Q: How does a small protein grip a surface that mixes charged side chains with aromatic and aliphatic patches? The target is an archaeal TPR repeat protein of the SEL1 subfamily, and the binder has 65 residues.

Target: MMDRPSSSVSSDKEVCARFSKAYELLKEDGHDPQAIELLQKNVLKNCTSSIVLLGDVYSQGDETERKESIKLFRKAAALGDSSGMRNLGYCYAVGINVERDKEEGARWYTESAEAGNARAMCNIGVMYDFGNGVPQDRDKAFGWYLRSAQGGCTRGMTNLGEFYLYGKGTERDLDEAERWFRESNSPRAIYHLAEIYLDEKNDTERGMTFLRLSAEAEYSKALYRYATIVEKDDPECAREMYLKAASKGNSDAKEKLEALGIPVPESRMAKKKKEKKTS

Starting binder: MKIELDASEKKFALYMMEQFGVNGVTEETVTLEKIAEVLKAYGYDDAGKNPSAVLAAFYRYFSPR

Predicted complex (target, then binder):
């Protein structure tokens, strides 16, 4: 999801109007020529939100545009924009439109995080968690995830909750884990709530409630686990959930369906429209 | 340009695939092709286009851009 940049004032009424129009046009055509023209005008006014948005558009374009996208992200970063810094971090970490350089990616993510970007805090946290582009250091990962979560990044909250749940980079603390998983409220976080209540607190009623909620949101591990629990009492419900989990790539569900003699359908989620949505 | 996963990237990939419930893959067997298979199951159209696009989609799904 593209960041929604903030607007500013007076002479900026034209800048704000051009940005809003371009943003709406890009929802329908990710390379809309009018949107590009509007953003180009705003780039001349050093509107960092437009610089980053145009960089995003160009990053998926032809070779000339892809080279320009990196220059635009550098321009936004030089103007202090933390989203531009984060985008550079991503480009270097993965090798999008630049030669891949994980250490450079980590440096840009760090600079973005220090400028207050909660998503970049999560990104550099992941890099420390696994030693990607920096030496592995889970104490530092914990610190970055905590700051990310406090800044409102949902994935930072879920990752922080896991660190508390398993004592990674911090003392194990089920109460803090539960708090952050509840704040995150993602299907993965709700599954972890189910695990806490089922496996740590022996509260089957609450654990099953969270497990059902996560399965209804179609988290594959929740689908599988819920199916195993209800299989005896409702085998048709269990079979449906095994099929859903398998269609999402769940290995245990595929194995279970094979043991039951039920054909495993090919994963269908891959098929979407999408043109400019890819790289 | 060919991208190969190093040891730290393999650990990250295994962790993330486990979050999808994908098992039976090890540091010795994990590949960009296996990652692309998982992404395809989750509707990412850039799976298999090139190594950088596969890795980009994988990181974007599990870590914010």
């Amino acid at each position: 999801m593209m960041d929604r940049p903030s607007s500013s004032v007076s002479s900026d009424k034209e800048v704000c109007a051009r940005f809003s129009k371009a943003y709406e046009l890009l929802k329908e055509d990710g390379h809309d020529p009018q949107a590009i023209e509007l953003l180009q005008k705003n780039v001349l006014k050093n509107c960092t939100s437009s610089i980053v948005l145009l960089g995003d558009v160009y990053s998926q374009g032809d070779e000339t545009e892809r080279k320009e996208s990196i220059k635009l992200f550098r321009k936004a970063a030089a103007l202090g924009d933390s989203s531009g810094m984060r985008n550079l971090g991503y480009c270097y970490a993965v090798g999008i439109n630049v030669e891949r350089d994980k250490e450079e990616g980590a440096r840009w993510y760090t600079e973005s995080a220090e400028a207050g970007n909660a998503r970049a805090m999560c990104n550099i946290g992941v890099m420390y968690d696994f030693g990607n582009g920096v030496p592995q250091d889970r104490d530092k990962a914990f610190g970055w995830y905590l700051r990310s979560a406090q800044g409102g990044c949902t994935r930072g909250m879920t990752n922080l909750g896991e660190f508390y749940l398993y004592g990674k980079g911090t003392e194990r603390d089920l109460d803090e884990a539960e708090r952050w998983f509840r704040e995150s409220n993602s299907p993965r976080a709700i599954y972890h709530l189910a695990e806490i209540y089922l496996d740590e607190k022996n509260d089957t009623e609450r654990g099953m409630t969270f497990l059902r909620l996560s399965a209804e949101a179609e988290y594959s591990k929740a689908l599988y686990r819920y199916a195993t629990i209800v299989e005896k009492d409702d085998p048709e419900c269990a079979r449906e959930m095994y099929l859903k989990a398998a269609s999402k790539g769940n290995s245990d569900a595929k194995e279970k369906l094979e043991a039951l003699g039920i054909p495993v359908p090919e994963s269908r989620m891959a098929k979407k429209k999408k043109e400019k949505k890819t790289s | 340009m060919k991208i190969e996963l190093d040891a730290s990237e393999k650990k990250f990939a295994l962790y993330m695939m486990e979050q999808f419930g994908v098992n039976g893959v090890t540091e010795e067997t994990v590949t960009l092709e296996k990652i692309a298979e998982v992404l395809k199951a989750y509707g990412y159209d850039d799976a298999g286009k090139n190594p950088s696009a596969v890795l980009a989609a994988f990181y974007r799904y599990f870590s914010p851009r």

A: It has to pair charges and hydrogen bonds while fitting nonpolar surfaces together. However plausible, all the structures and binding effects here are computed, not measured.

Q: Does Glu9→Ile improve the starting binder's affinity?

A: No, predicted affinity drops sharply. Glu9, in the binder's first helix, forms salt bridges with target Arg100 and Lys102. Isoleucine cannot pair with either charge, which may be why the variant has no reliable modelled pose. The start remains the current lead.

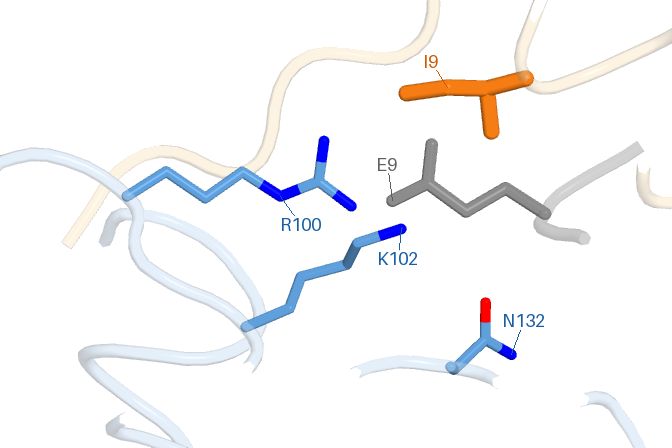
Glu9→Ile laid onto the earlier pose, with the old side chain gray, the new one orange, and target Arg100, Lys102 and Asn132 blue. Throughout, dashed lines are the polar contacts of just the one model drawn; the text counts only contacts that most of the models share.

Q: How does Tyr15→Thr, in the same helix, stack up against the current lead?

A: Far behind in predicted binding. Tyrosine rests against target Phe130 and hydrogen-bonds to Glu162 and Arg188. The variant's placement is uncertain, but threonine is probably too short to do both jobs.

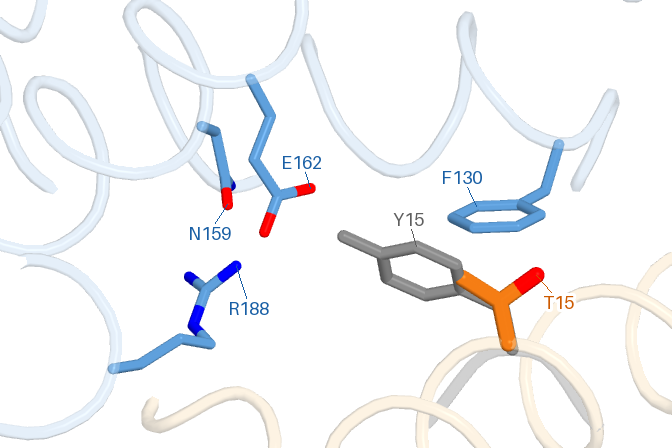
Tyr15→Thr with target Phe130, Asn159, Glu162 and Arg188.

Q: Is binding stronger or weaker with Ser63→Trp?

A: Weaker, by prediction. Ser63, in the binder's tail, hydrogen-bonds to target Asn123. Tryptophan removes that hydroxyl and may be too bulky, though there is no trustworthy pose to confirm it.

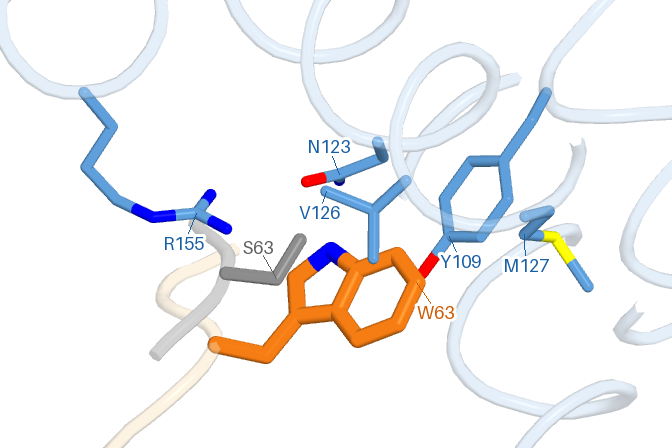
Ser63→Trp with target Tyr109, Asn123, Val126, Met127 and Arg155.

Q: Would Tyr42→Trp give me a better binder?

A: No, the prediction is for an equivalent one. Both rings lie against target Lys248 from the binder's second helix. Tryptophan adds a hydrogen bond to that lysine's backbone, with no evident benefit, so the edit is not kept.

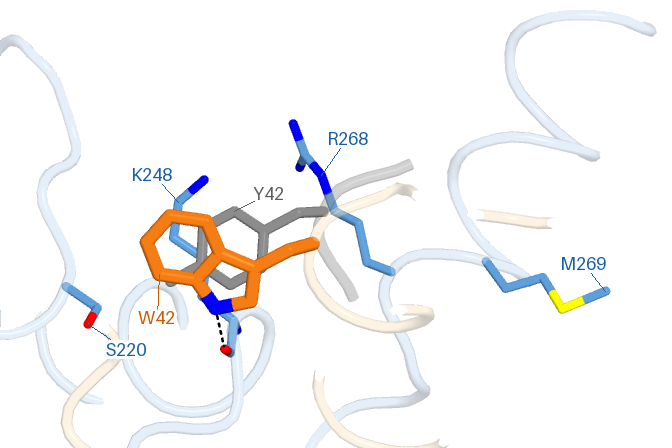
Tyr42→Trp with target Ser220, Lys248, Arg268 and Met269.

Q: Is it true that Gln19→Lys, Phe20→Met, Tyr59→Gln and Phe62→Arg together make binding poorer?

A: Yes, it is predicted to be much poorer, with no dependable pose. In the current lead, Gln19 and Phe20 make backbone hydrogen bonds to target Tyr219 and Ser220. In the fourth helix, Tyr59 leans on target Val94 and Phe62 grazes target Arg155. New positive charge near that arginine could hurt, but no single edit can be blamed.

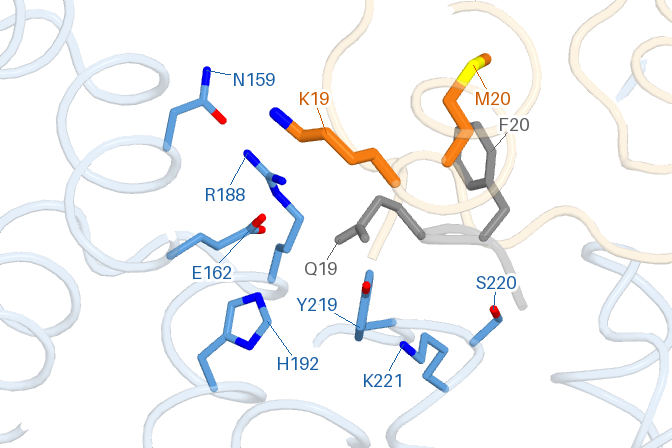
Gln19→Lys and Phe20→Met laid onto the earlier pose, with target Arg188, Tyr219, Ser220 and Lys221.

Q: Does Pro64→Arg make a weaker binder?

A: Yes, far weaker as computed. This tail proline nestles against target Arg119, Cys122 and Arg155, with a backbone hydrogen bond to Asn123. The variant cannot be placed reliably. Arginine plausibly loosens the tail and repels the two target arginines.

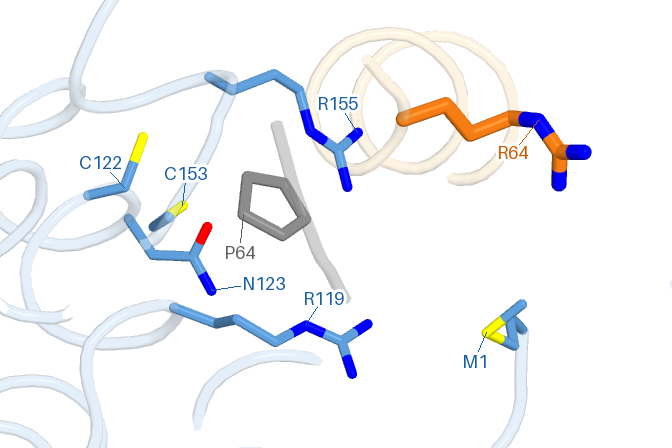
Pro64→Arg laid onto the earlier pose, with target Arg119, Cys122, Asn123 and Arg155.

Q: Does affinity improve with Ile3→Glu, Tyr42→Asn, Tyr59→Trp and Ser63→Phe in one step?

A: Yes, predicted affinity improves greatly, and all four edits enter the current lead. Phe63 trades serine's hydrogen bond for packing against target Tyr90, Tyr109, Asn123, Val126 and Met127, a largely nonpolar pocket suited to a phenyl ring. Trp59 keeps the contact with target Val94, Asn42 swaps packing on target Lys248 for a hydrogen bond to its backbone, and Glu3 loses isoleucine's contact with target Arg100. Phe63 is a tempting explanation, but this step does not isolate it.

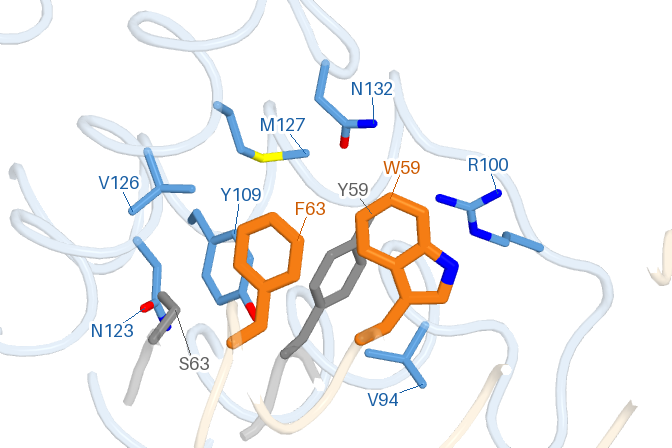
Ser63→Phe and Tyr59→Trp with target Val94, Arg100, Tyr109, Asn123, Val126 and Met127.

Q: How does Phe12→Met compare with that lead?

A: It falls far behind in the prediction and is not kept. Phe12, in the first helix, sits against target Val126, Phe130 and Asn132. Flexible methionine gives no convincing pose in this background, so the contacts cannot show why.

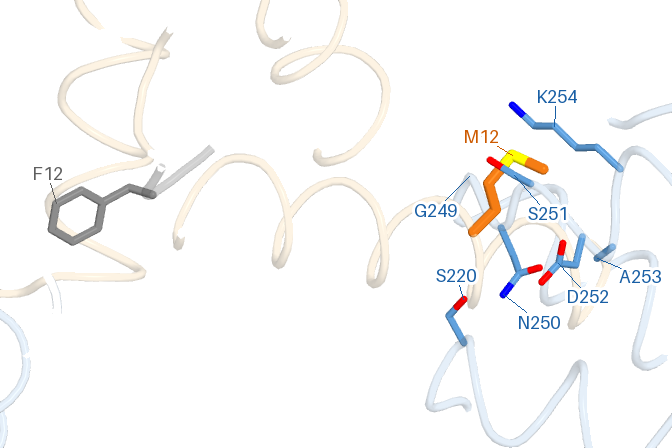
Phe12→Met laid onto the earlier pose, with target Ser220 and Gly249 through Lys254.

Q: Stronger or weaker with Asn23→Asp?

A: Weaker, as modelled. This loop position keeps its packing and backbone hydrogen bond with target Ser251. However, asparagine's hydrogen bond to target Asp252 gives way to two neighbouring negative charges, which probably repel. Asparagine stays.

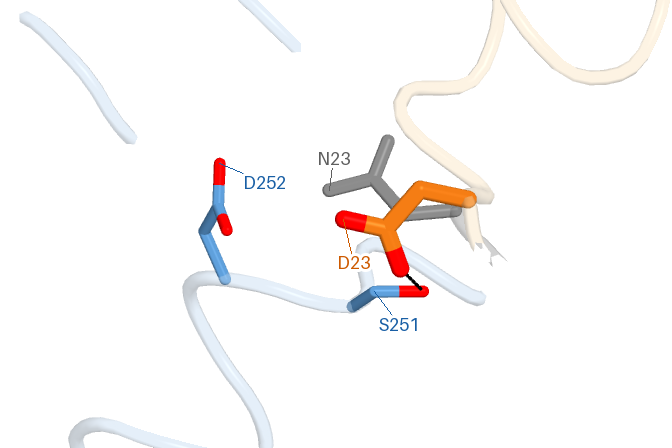
Asn23→Asp with target Ser251 and Asp252.

Q: Would ordering Lys40→Leu get me a better binder?

A: Yes, a better one is predicted, and it becomes the current lead. Before the edit, Lys40 in the second helix has no persistent partner. Leucine packs against target Arg268, Met269 and Lys272, with a backbone hydrogen bond to Arg268, and binder Glu37 now touches Met269 too. A neutral, greasy side chain likely suits the methionine and the hydrocarbon stems of those basic residues better than another positive charge does.

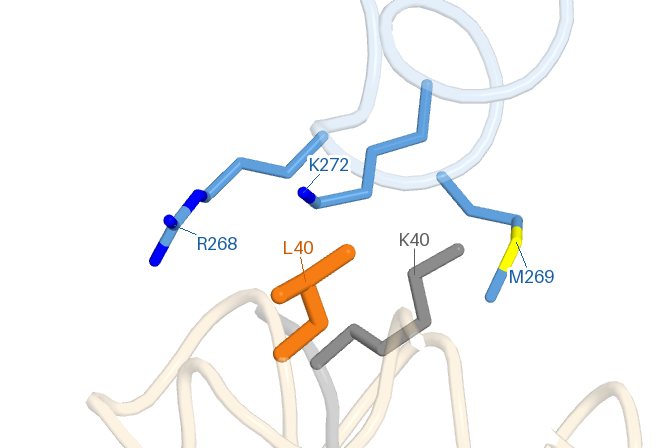
Lys40→Leu with target Arg268, Met269 and Lys272.

Q: Does the Glu18→Arg variant bind more poorly than the current lead?

A: No, computed binding is comparable, and the lead is unchanged. Glu18, in the first helix, forms a salt bridge with target Lys221, which arginine only brushes. That bridge apparently contributes little.

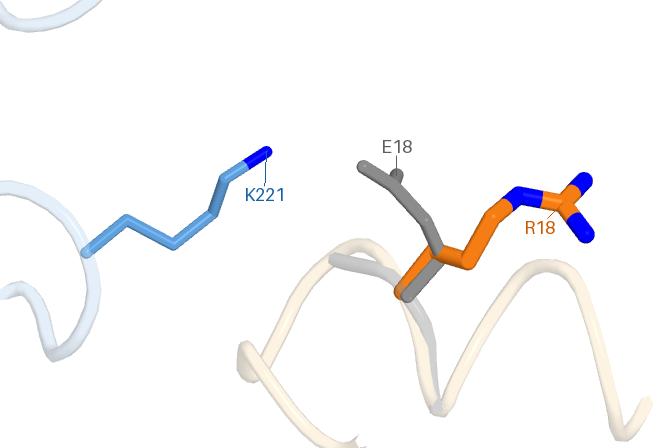
Glu18→Arg with target Lys221.

Q: Do Phe20→Ile, Glu33→Lys, Leu40→Val and Arg65→Lys weaken binding?

A: Yes, it is expected to be far weaker. Lys33 loses glutamate's salt bridge to target Lys273, and the shorter Val40 loses leucine's hold on target Arg268, Met269 and Lys272. Ile20 keeps the backbone bond to target Ser220, and Lys65 preserves arginine's contacts, including the salt bridge to target Asp56. Suspicion falls on the two second-helix edits, though neither is tested alone.

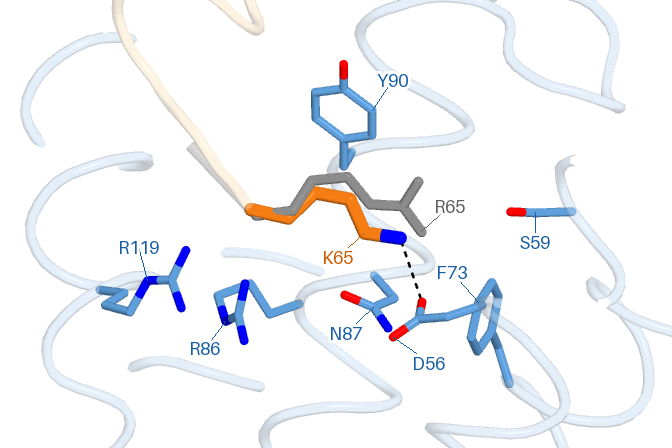
Arg65→Lys with target Asp56, Arg86, Tyr90 and Arg119.

Q: Do Val22→His, Trp59→Gln, Phe63→Thr and Arg65→Asn improve affinity?

A: No, predicted affinity falls steeply. Thr63 touches target Cys122 and hydrogen-bonds to Asn123, but gives up the rest of phenylalanine's pocket. Asn65 loses the salt bridge to target Asp56 and the contacts with Arg86 and Tyr90. Gln59 shifts from target Val94 to Tyr90, and His22 replaces packing on target Gly249 with a bond to its backbone. The tail's losses seem the likeliest cause, but the four effects cannot be separated.

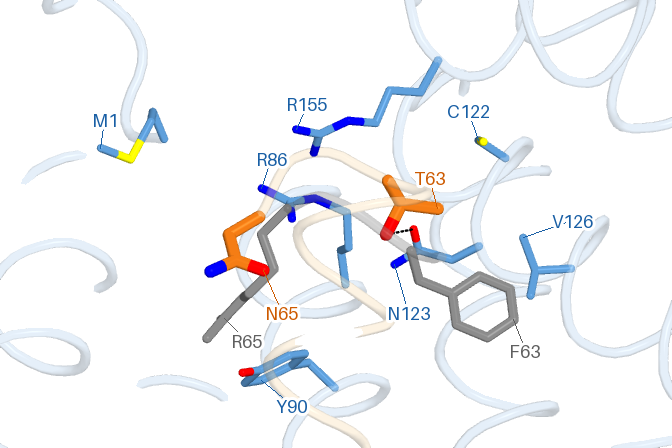
Phe63→Thr and Arg65→Asn, with the old binder laid onto the new pose, beside target Arg86, Tyr90, Cys122, Asn123 and Val126.

Q: How does Phe12→Met stack up against the current lead, which now carries Leu40?

A: Ahead of it in predicted binding, so the edit is kept. Methionine retains target Phe130 and Asn132 but leaves Val126, which binder Phe62 now contacts. Binder Ser8 and Glu9 gain hydrogen bonds to target Asn132, perhaps because the flexible side chain lets them settle. Only Leu40 distinguishes this from the earlier Met12 variant, and the contacts do not explain the reversal.

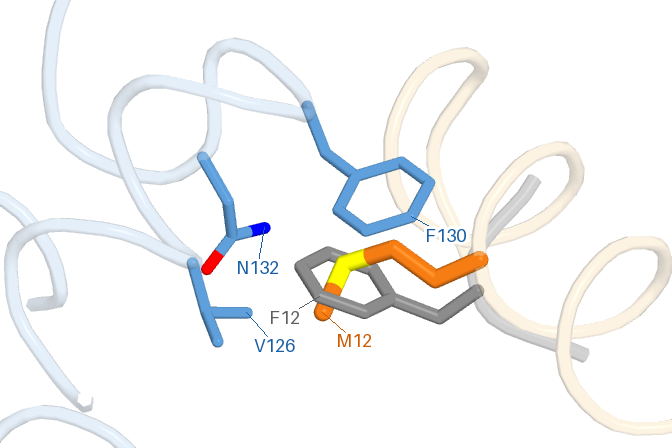
Phe12→Met with target Val126, Phe130 and Asn132.

Q: Which design ranks best overall?

A: That one, which is predicted to bind far better than the start and has a confidently modelled interface. It carries Ile3→Glu, Phe12→Met, Lys40→Leu, Tyr42→Asn, Tyr59→Trp and Ser63→Phe.

Its sequence: MKEELDASEKKMALYMMEQFGVNGVTEETVTLEKIAEVLLANGYDDAGKNPSAVLAAFWRYFFPR

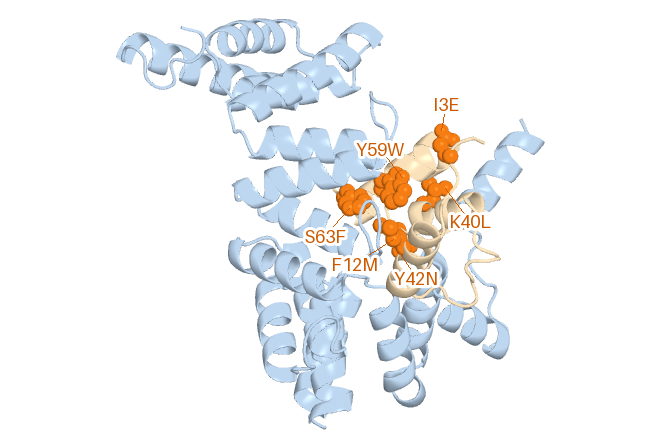
The whole final complex, with the target pale blue, the binder pale orange and side chains that differ from the start as orange spheres.

Q: What does this target want from a binder?

A: In the binder's first helix, the predictions favor Glu9 facing target Arg100 and Lys102, and Tyr15 reaching target Phe130, Glu162 and Arg188. Further along, they favor neutral Asn23 near target Asp252 and nonpolar Leu40 against target Met269. In the tail they favor Pro64 and, on the evidence of grouped edits only, Phe63 in the pocket around target Val126 and a positive residue at binder position 65 for target Asp56.

They disfavor like charges at binder positions 23 and 64, isoleucine at 9, threonine at 15 and, in the starting background, tryptophan at 63. Binder positions 18 and 42 appear more tolerant. Met12 is favored only in the design carrying Leu40, so it needs judging in the sequence where it will sit.